Side-chain swaps in a nanobody against a nuclear transport factor 2 family protein

The surface covered by the nanobody comprised a helical face, a neighboring strand and nearby loops of a nuclear transport factor 2 family protein from Oscillatoriales. All structures and binding effects were computed, and none was tested experimentally.

Target sequence: MTEEENLKIVQTIVQNYEEGKALTPSEEYLAKDIEWIVSGSIDDPLTGRYVGIEQVEQLFAIFNHIVDGGRHETKEYIVQGDKVVVCGEERIQFKNNGRNVQSSFVYVITLREGKIVQWRVIYGYP

Starting nanobody: QVQLVESGGGLAQAGGSLRLSCAASGRTSGIKLMAWFRQPPGKEREFVAAGVVSSGSTYYADSVKGRFTISRDNAKNTVYLQMNSLKPEDTAVYYCAAIADADGDVLDSVFYWGQGTQVTVSS

Here is the predicted structure of the unmutated complex.
Amino acid sequence: MTEEENLKIVQTIVQNYEEGKALTPSEEYLAKDIEWIVSGSIDDPLTGRYVGIEQVEQLFAIFNHIVDGGRHETKEYIVQGDKVVVCGEERIQFKNNGRNVQSSFVYVITLREGKIVQWRVIYGYP
Amino acid sequence: QVQLVESGGGLAQAGGSLRLSCAASGRTSGIKLMAWFRQPPGKEREFVAAGVVSSGSTYYADSVKGRFTISRDNAKNTVYLQMNSLKPEDTAVYYCAAIADADGDVLDSVFYWGQGTQVTVSS
């Protein structure tokens, strides 16, 4: 609804993840036809567009078993209209071999009536 | 579109073994990851194992690590789950899943699910 209300929703989700919790946003914050977009390399098996709560929850289940929750450090939030932009850095650790990958990230999140309708993840791989 | 068909479920004794198969058909060239999930009686569906097509990397839930092995036959577009040292708590419906590019869009991904196969482990 308001920019402040949109920011609080996004902060809650991001802060829960940063506190070492699994990536499991509450369904109350997700639109039924949510679009979750992972803009990673073409070689990343999770790169792509996932539509609907069911597909997005399945994406989270796979992600949470491939990587440890890692270190996720938000640097800034930018709010304008129906969008929240989150910038920061993260280090993820692969569960199968312990390898770390460090990346800058940007989330571009669109909300409507207190629900997320799109979450775009952009990774800054060198 | 991708179709997944599981087979190989059945009854096993504790300490025994079973091998599940999941055959993929349709637009299989777009498959990026194949996985096994299971749903124990009265519980939610849970992750078991995954294999990444491009790298061959495998991942396992802690509860099955060391006992289950996921493998893939690229020529047959088939993924297997070798289940050794079975326990009664492994009793579940086992589902095959895949992440693949959507038809006609190489950057648009979707999950596909099989129908499930029952595994029952008696004590």

Residues were numbered sequentially along each chain, without an antibody numbering scheme. Each step altered the baseline, the best design up to that point, and was compared with it.

Step 1. Swapping serine 57 to aspartate (CDR2) and leucine 107 to tyrosine (CDR3) was predicted to be beneficial. Position 57 only grazed target Asn96, before and after. Leu107 had formed a backbone hydrogen bond with target Arg49, which Tyr107 merely brushed. These contacts did not explain the gain. Both swaps entered the baseline.

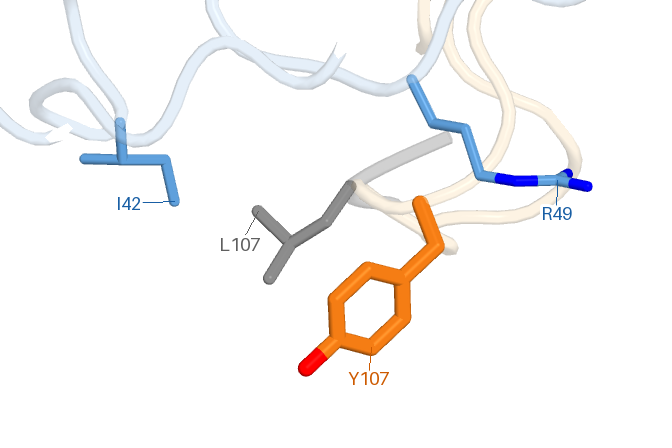
Leucine 107 to tyrosine near target Ile42 and Arg49, with the old side chain gray, the new one orange and target residues blue. Throughout, dashed lines are the polar contacts of just the one model drawn; the text goes by what most predictions agree on, which may be fewer bonds.

Step 2. With tyrosine 59 to leucine (CDR2) and tyrosine 107 to tryptophan, computed binding went down sharply. Leu59 still lay against target Ile66 and Asn96, while Trp107 met target Thr47 and formed a backbone hydrogen bond with Arg49. Leucine may have covered its patch less well than a broad ring, but neither swap was tested alone.

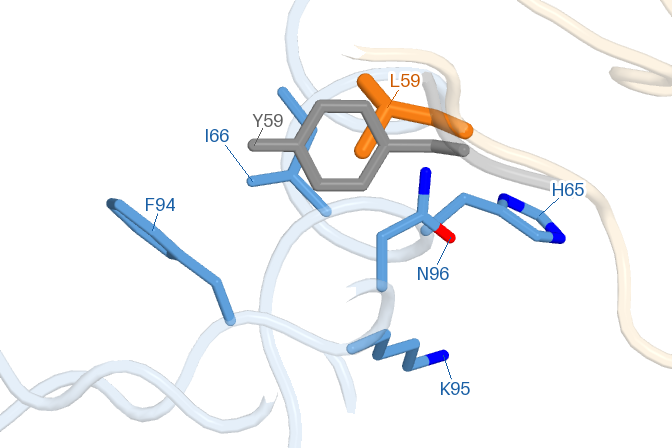
Tyrosine 59 to leucine beside target Ile66, Phe94 and Asn96.

Step 3. Phenylalanine 111 to valine, in CDR3, was predicted to be neutral, and the baseline stood. The ring had rested on target Tyr50, Gln55, Gln58 and Ile62. Valine kept Gln58 and hydrogen-bonded to Gln55 through its backbone, while binder Ile99 reached Tyr50, perhaps compensating for the smaller side chain.

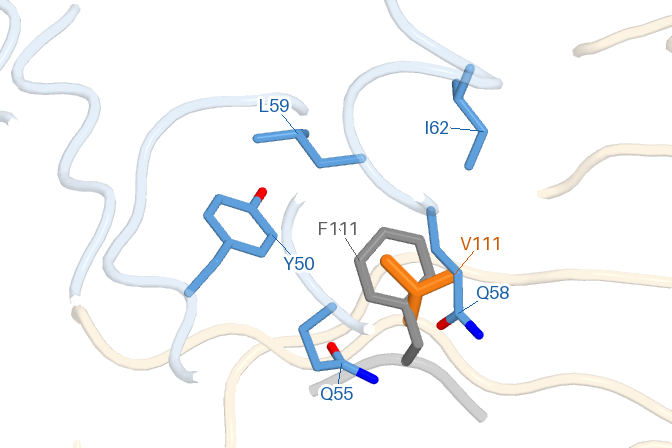
Phenylalanine 111 to valine among target Tyr50, Gln55, Gln58 and Ile62.

Step 4. Changing phenylalanine 111 to threonine left the nanobody less likely to bind, by the model. Thr111 touched target Tyr50 and Gln58 and hydrogen-bonded to the latter, but lost Gln55 and Ile62. Binder Ile99 again reached Tyr50. Since the similarly shaped valine was tolerated, a hydroxyl probably suited this largely nonpolar site poorly.

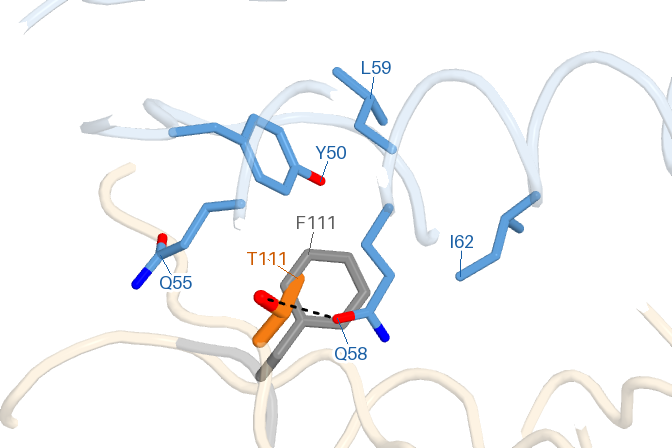
Threonine replacing phenylalanine 111 near target Tyr50, Gln58 and Ile62.

Step 5. Tyrosine 59 to arginine with serine 109 to threonine (CDR3) was predicted to be highly damaging. Arg59 stayed on target Ile66, hydrogen-bonded to its backbone and exchanged Asn96 for Phe94, while binder Thr58 bonded to Asn96. Thr109 kept target Arg49 and Tyr50 but lost serine's hydrogen bond to the Thr47 backbone. That loss, or placing a charge beside nonpolar residues, could have been responsible.

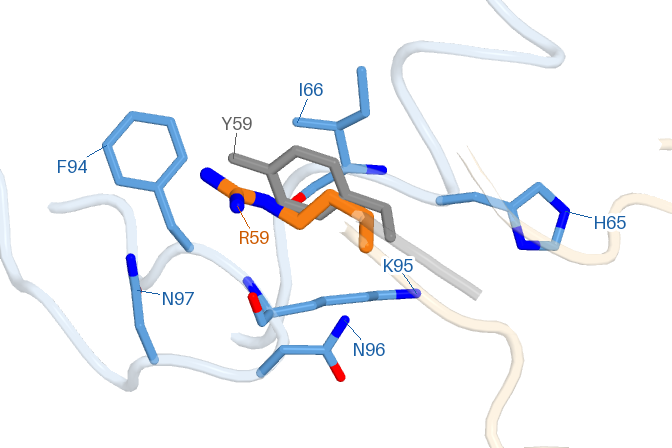
Tyrosine 59 to arginine alongside target Ile66, Phe94 and Asn96.

Step 6. Two CDR3 swaps, isoleucine 99 to arginine and aspartate 108 to isoleucine, lowered computed binding steeply. Ile99 had touched target Ile62. The arginine instead contacted target Leu46 and hydrogen-bonded to Tyr50 and the Pro45 and Thr47 backbones. Binder Lys32 and Leu33 lost their hold on that loop, suggesting that arginine displaced them. Ile108 also gave up the salt bridge to target Arg49.

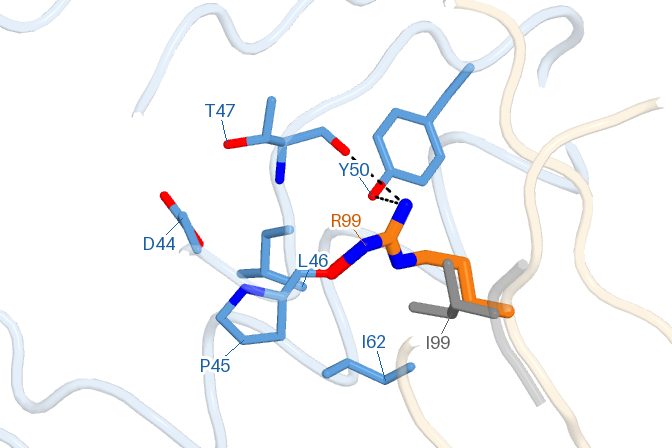
Isoleucine 99 to arginine near target Pro45, Leu46, Thr47 and Tyr50.

Step 7. Isoleucine 99 to leucine was predicted to be advantageous and was carried forward. The side chain shifted from target Ile62 to Tyr50. Binder Lys32 gained a hydrogen bond to the target Pro45 backbone, and binder Phe111 a backbone bond to Gln55, although binder Leu33 left Pro45. Leucine's different branching may have fitted the aromatic ring better while letting its neighbors settle.

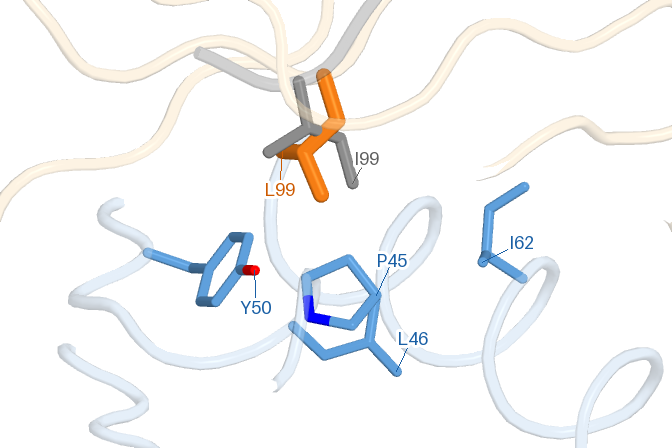
Isoleucine 99 to leucine amid target Pro45, Leu46, Tyr50 and Ile62.

Step 8. After lysine 32 to leucine (CDR1) and tyrosine 59 to proline, the nanobody was far less likely to bind, by the model. No reliable pose emerged, so the new contacts were unknown. Leucine lacked the amino group suited to bonding with the target Pro45 and Thr47 backbones. Proline removed the ring covering target Ile66 and Asn96 and may have distorted the nanobody's backbone.

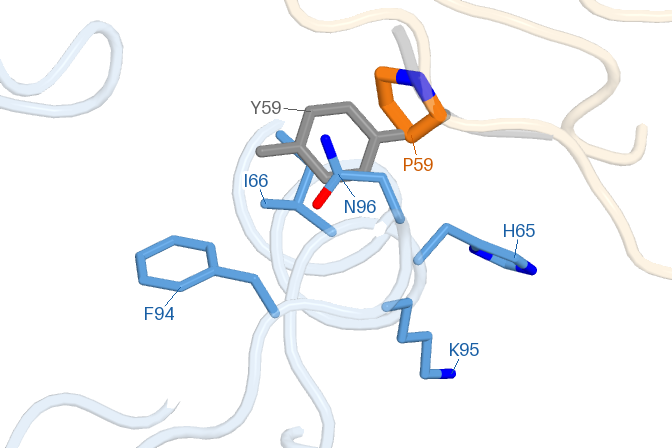
Tyrosine 59 to proline, laid onto the earlier design's pose, near target Ile66 and Asn96.

Step 9. Leucine 33 to isoleucine (CDR1) with phenylalanine 111 to leucine was predicted to be strongly deleterious. Position 33 moved from target Ile62 to Pro45, and binder Phe47 also lost Ile62. Leu111 retained target Gln58, Ile62 and the backbone bond to Gln55, but no longer reached Tyr50 or Leu59. Together the swaps appeared to thin the nonpolar packing on the helix.

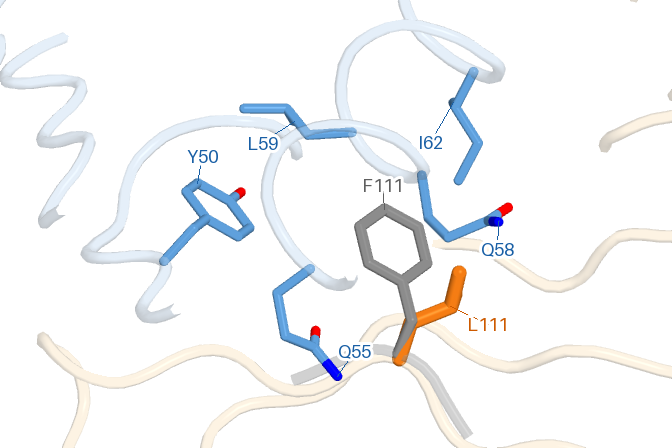
Phenylalanine 111 to leucine facing target Tyr50, Gln58, Leu59 and Ile62.

Step 10. Combining leucine 33 to arginine and aspartate 108 to glutamate brought a large fall in computed binding. The model could not place this variant with confidence. Arginine introduced a charge where leucine had met target Ile62, a plausible cause. Glutamate kept the charge that had paired with target Arg49, though its extra length could also have mattered.

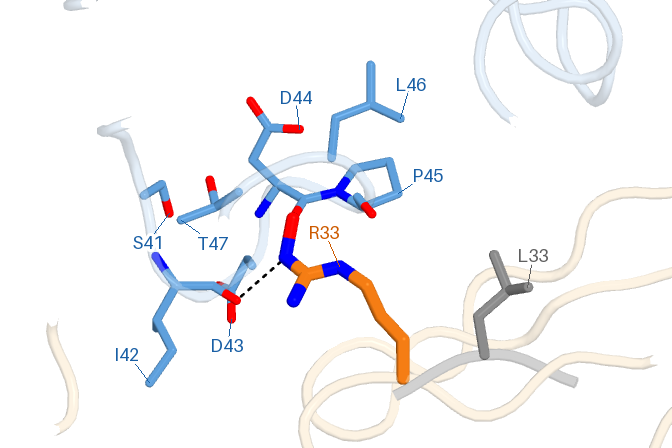
Leucine 33 to arginine by the target segment from Ser41 to Thr47.

Step 11. Serine 109 to leucine was predicted to be tolerated, with no gain, and was not kept. The backbone bond to target Arg49 and the contact with Tyr50 persisted, and leucine added Gly48. Binder Lys32, however, lost both hydrogen bonds to the target loop, and binder Asp108 packed less against Arg49, possibly offsetting the added contact.

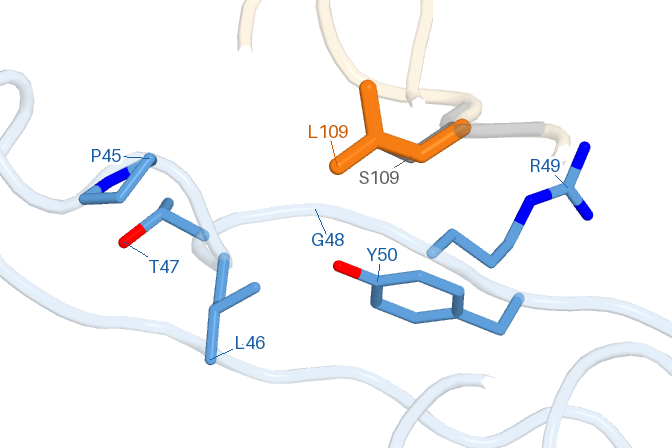
Serine 109 to leucine next to target Gly48, Arg49 and Tyr50.

Step 12. With methionine 34 to valine (CDR1) and aspartate 108 to leucine, computed binding went up, and both joined the baseline. Position 34 made no lasting target contact in either form. Leu108 gave up the salt bridge but still lay against target Arg49, presumably along its hydrocarbon stem. The charge pair thus seemed dispensable, although the gain could not be assigned to either swap.

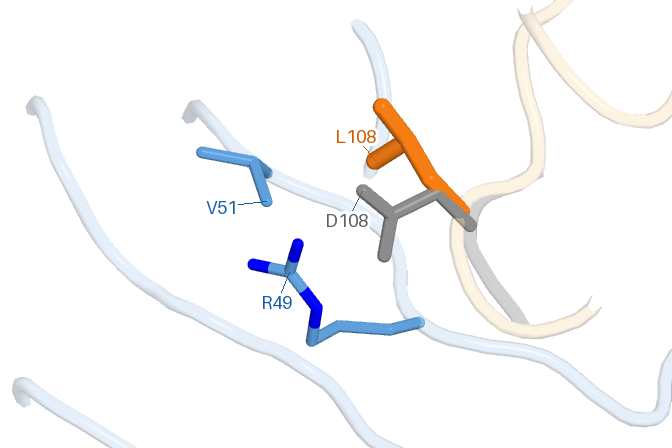
Aspartate 108 to leucine beside target Arg49 and Val51.

Step 13. Valine 110 to tyrosine, in CDR3, left computed binding essentially level and was not adopted. Tyrosine rested against target Gln55, which valine had only skimmed. Extra contact with this polar side chain apparently offered little.

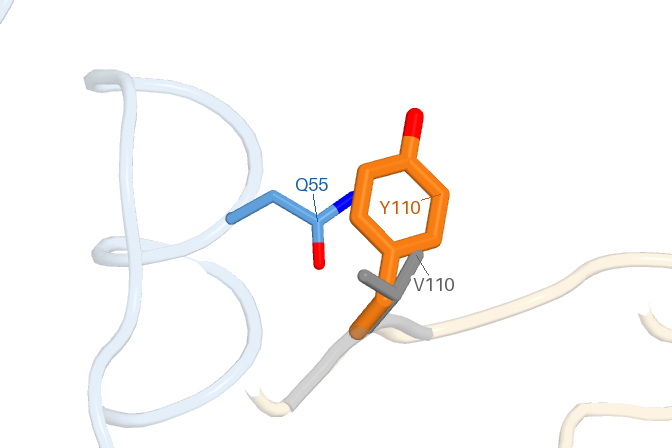
Valine 110 to tyrosine near target Gln55.

Step 14. Aspartate 57 to alanine was predicted to be neutral, so aspartate stayed. It had been in marginal contact with target Asn96 and Arg99, and alanine grazed only Asn96. The negative charge therefore seemed to contribute little.

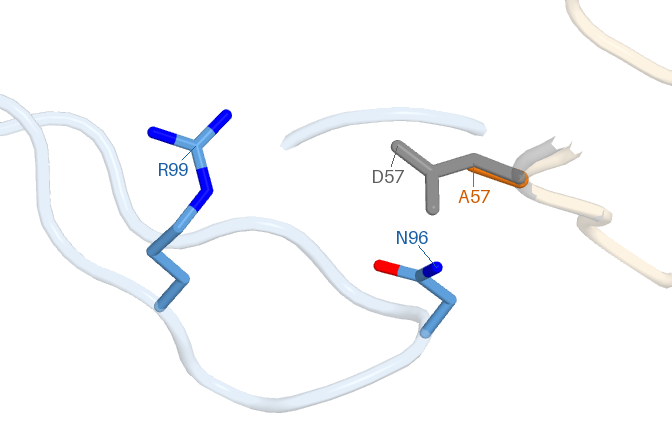
Aspartate 57 to alanine near target Asn96 and Arg99.

Step 15. Serine 54 to threonine (CDR2) with phenylalanine 111 to methionine was predicted to be deleterious. Position 54 lost a faint contact with target Asp43. Met111 kept target Gln58, Ile62 and the backbone bond to Gln55 but, like leucine, missed Tyr50 and Leu59. Reduced packing was a possible cause, though the two swaps were not separated.

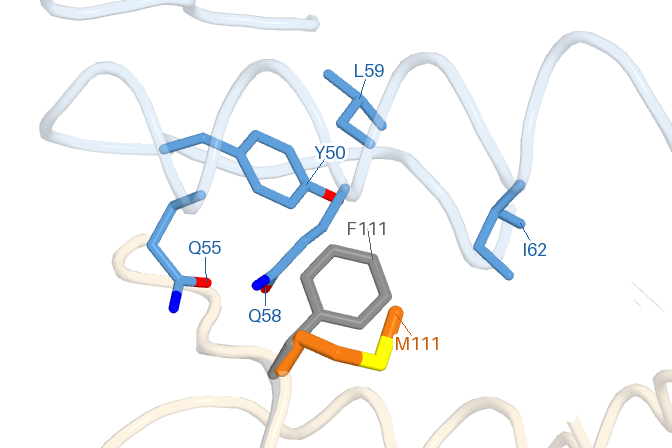
Phenylalanine 111 to methionine among target Tyr50, Gln58, Leu59 and Ile62.

The best design came from step 12 and carried Val34, Asp57, Leu99, Tyr107 and Leu108. Its predicted binding was far better than that of the starting nanobody, and its interface was modeled with confidence.

Final nanobody: QVQLVESGGGLAQAGGSLRLSCAASGRTSGIKLVAWFRQPPGKEREFVAAGVVSSGDTYYADSVKGRFTISRDNAKNTVYLQMNSLKPEDTAVYYCAALADADGDVYLSVFYWGQGTQVTVSS

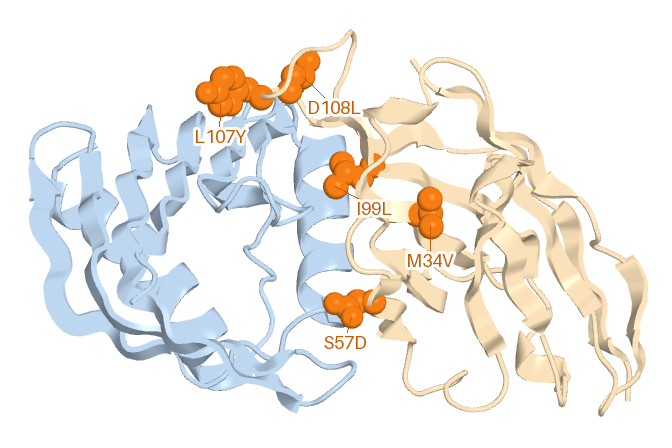
The final complex, with the target pale blue, the binder pale orange and side chains differing from the start as orange spheres.

Overall, the predictions favored nonpolar cover of target Tyr50 and Ile62. Binder Leu99 and Phe111 met the former, and Leu33, Phe111 and framework Phe37 and Phe47 met the latter. Valine was tolerated at 111, but nothing tried there improved on phenylalanine. Around this core, binder Lys32 hydrogen-bonded to the target Thr47 backbone, Tyr59 covered target Ile66 and Asn96, and Trp113 bonded to target Gln58. Target Arg49 was held by backbone bonds from binder positions 107 and 109 and by Leu108, with no need for an opposing charge. Positions 57 and 110 appeared permissive.

The predictions argued against threonine at binder position 111. They also disfavored arginine at 33 or 99 and replacing Lys32, Leu33 or Tyr59, although that evidence came only from paired swaps.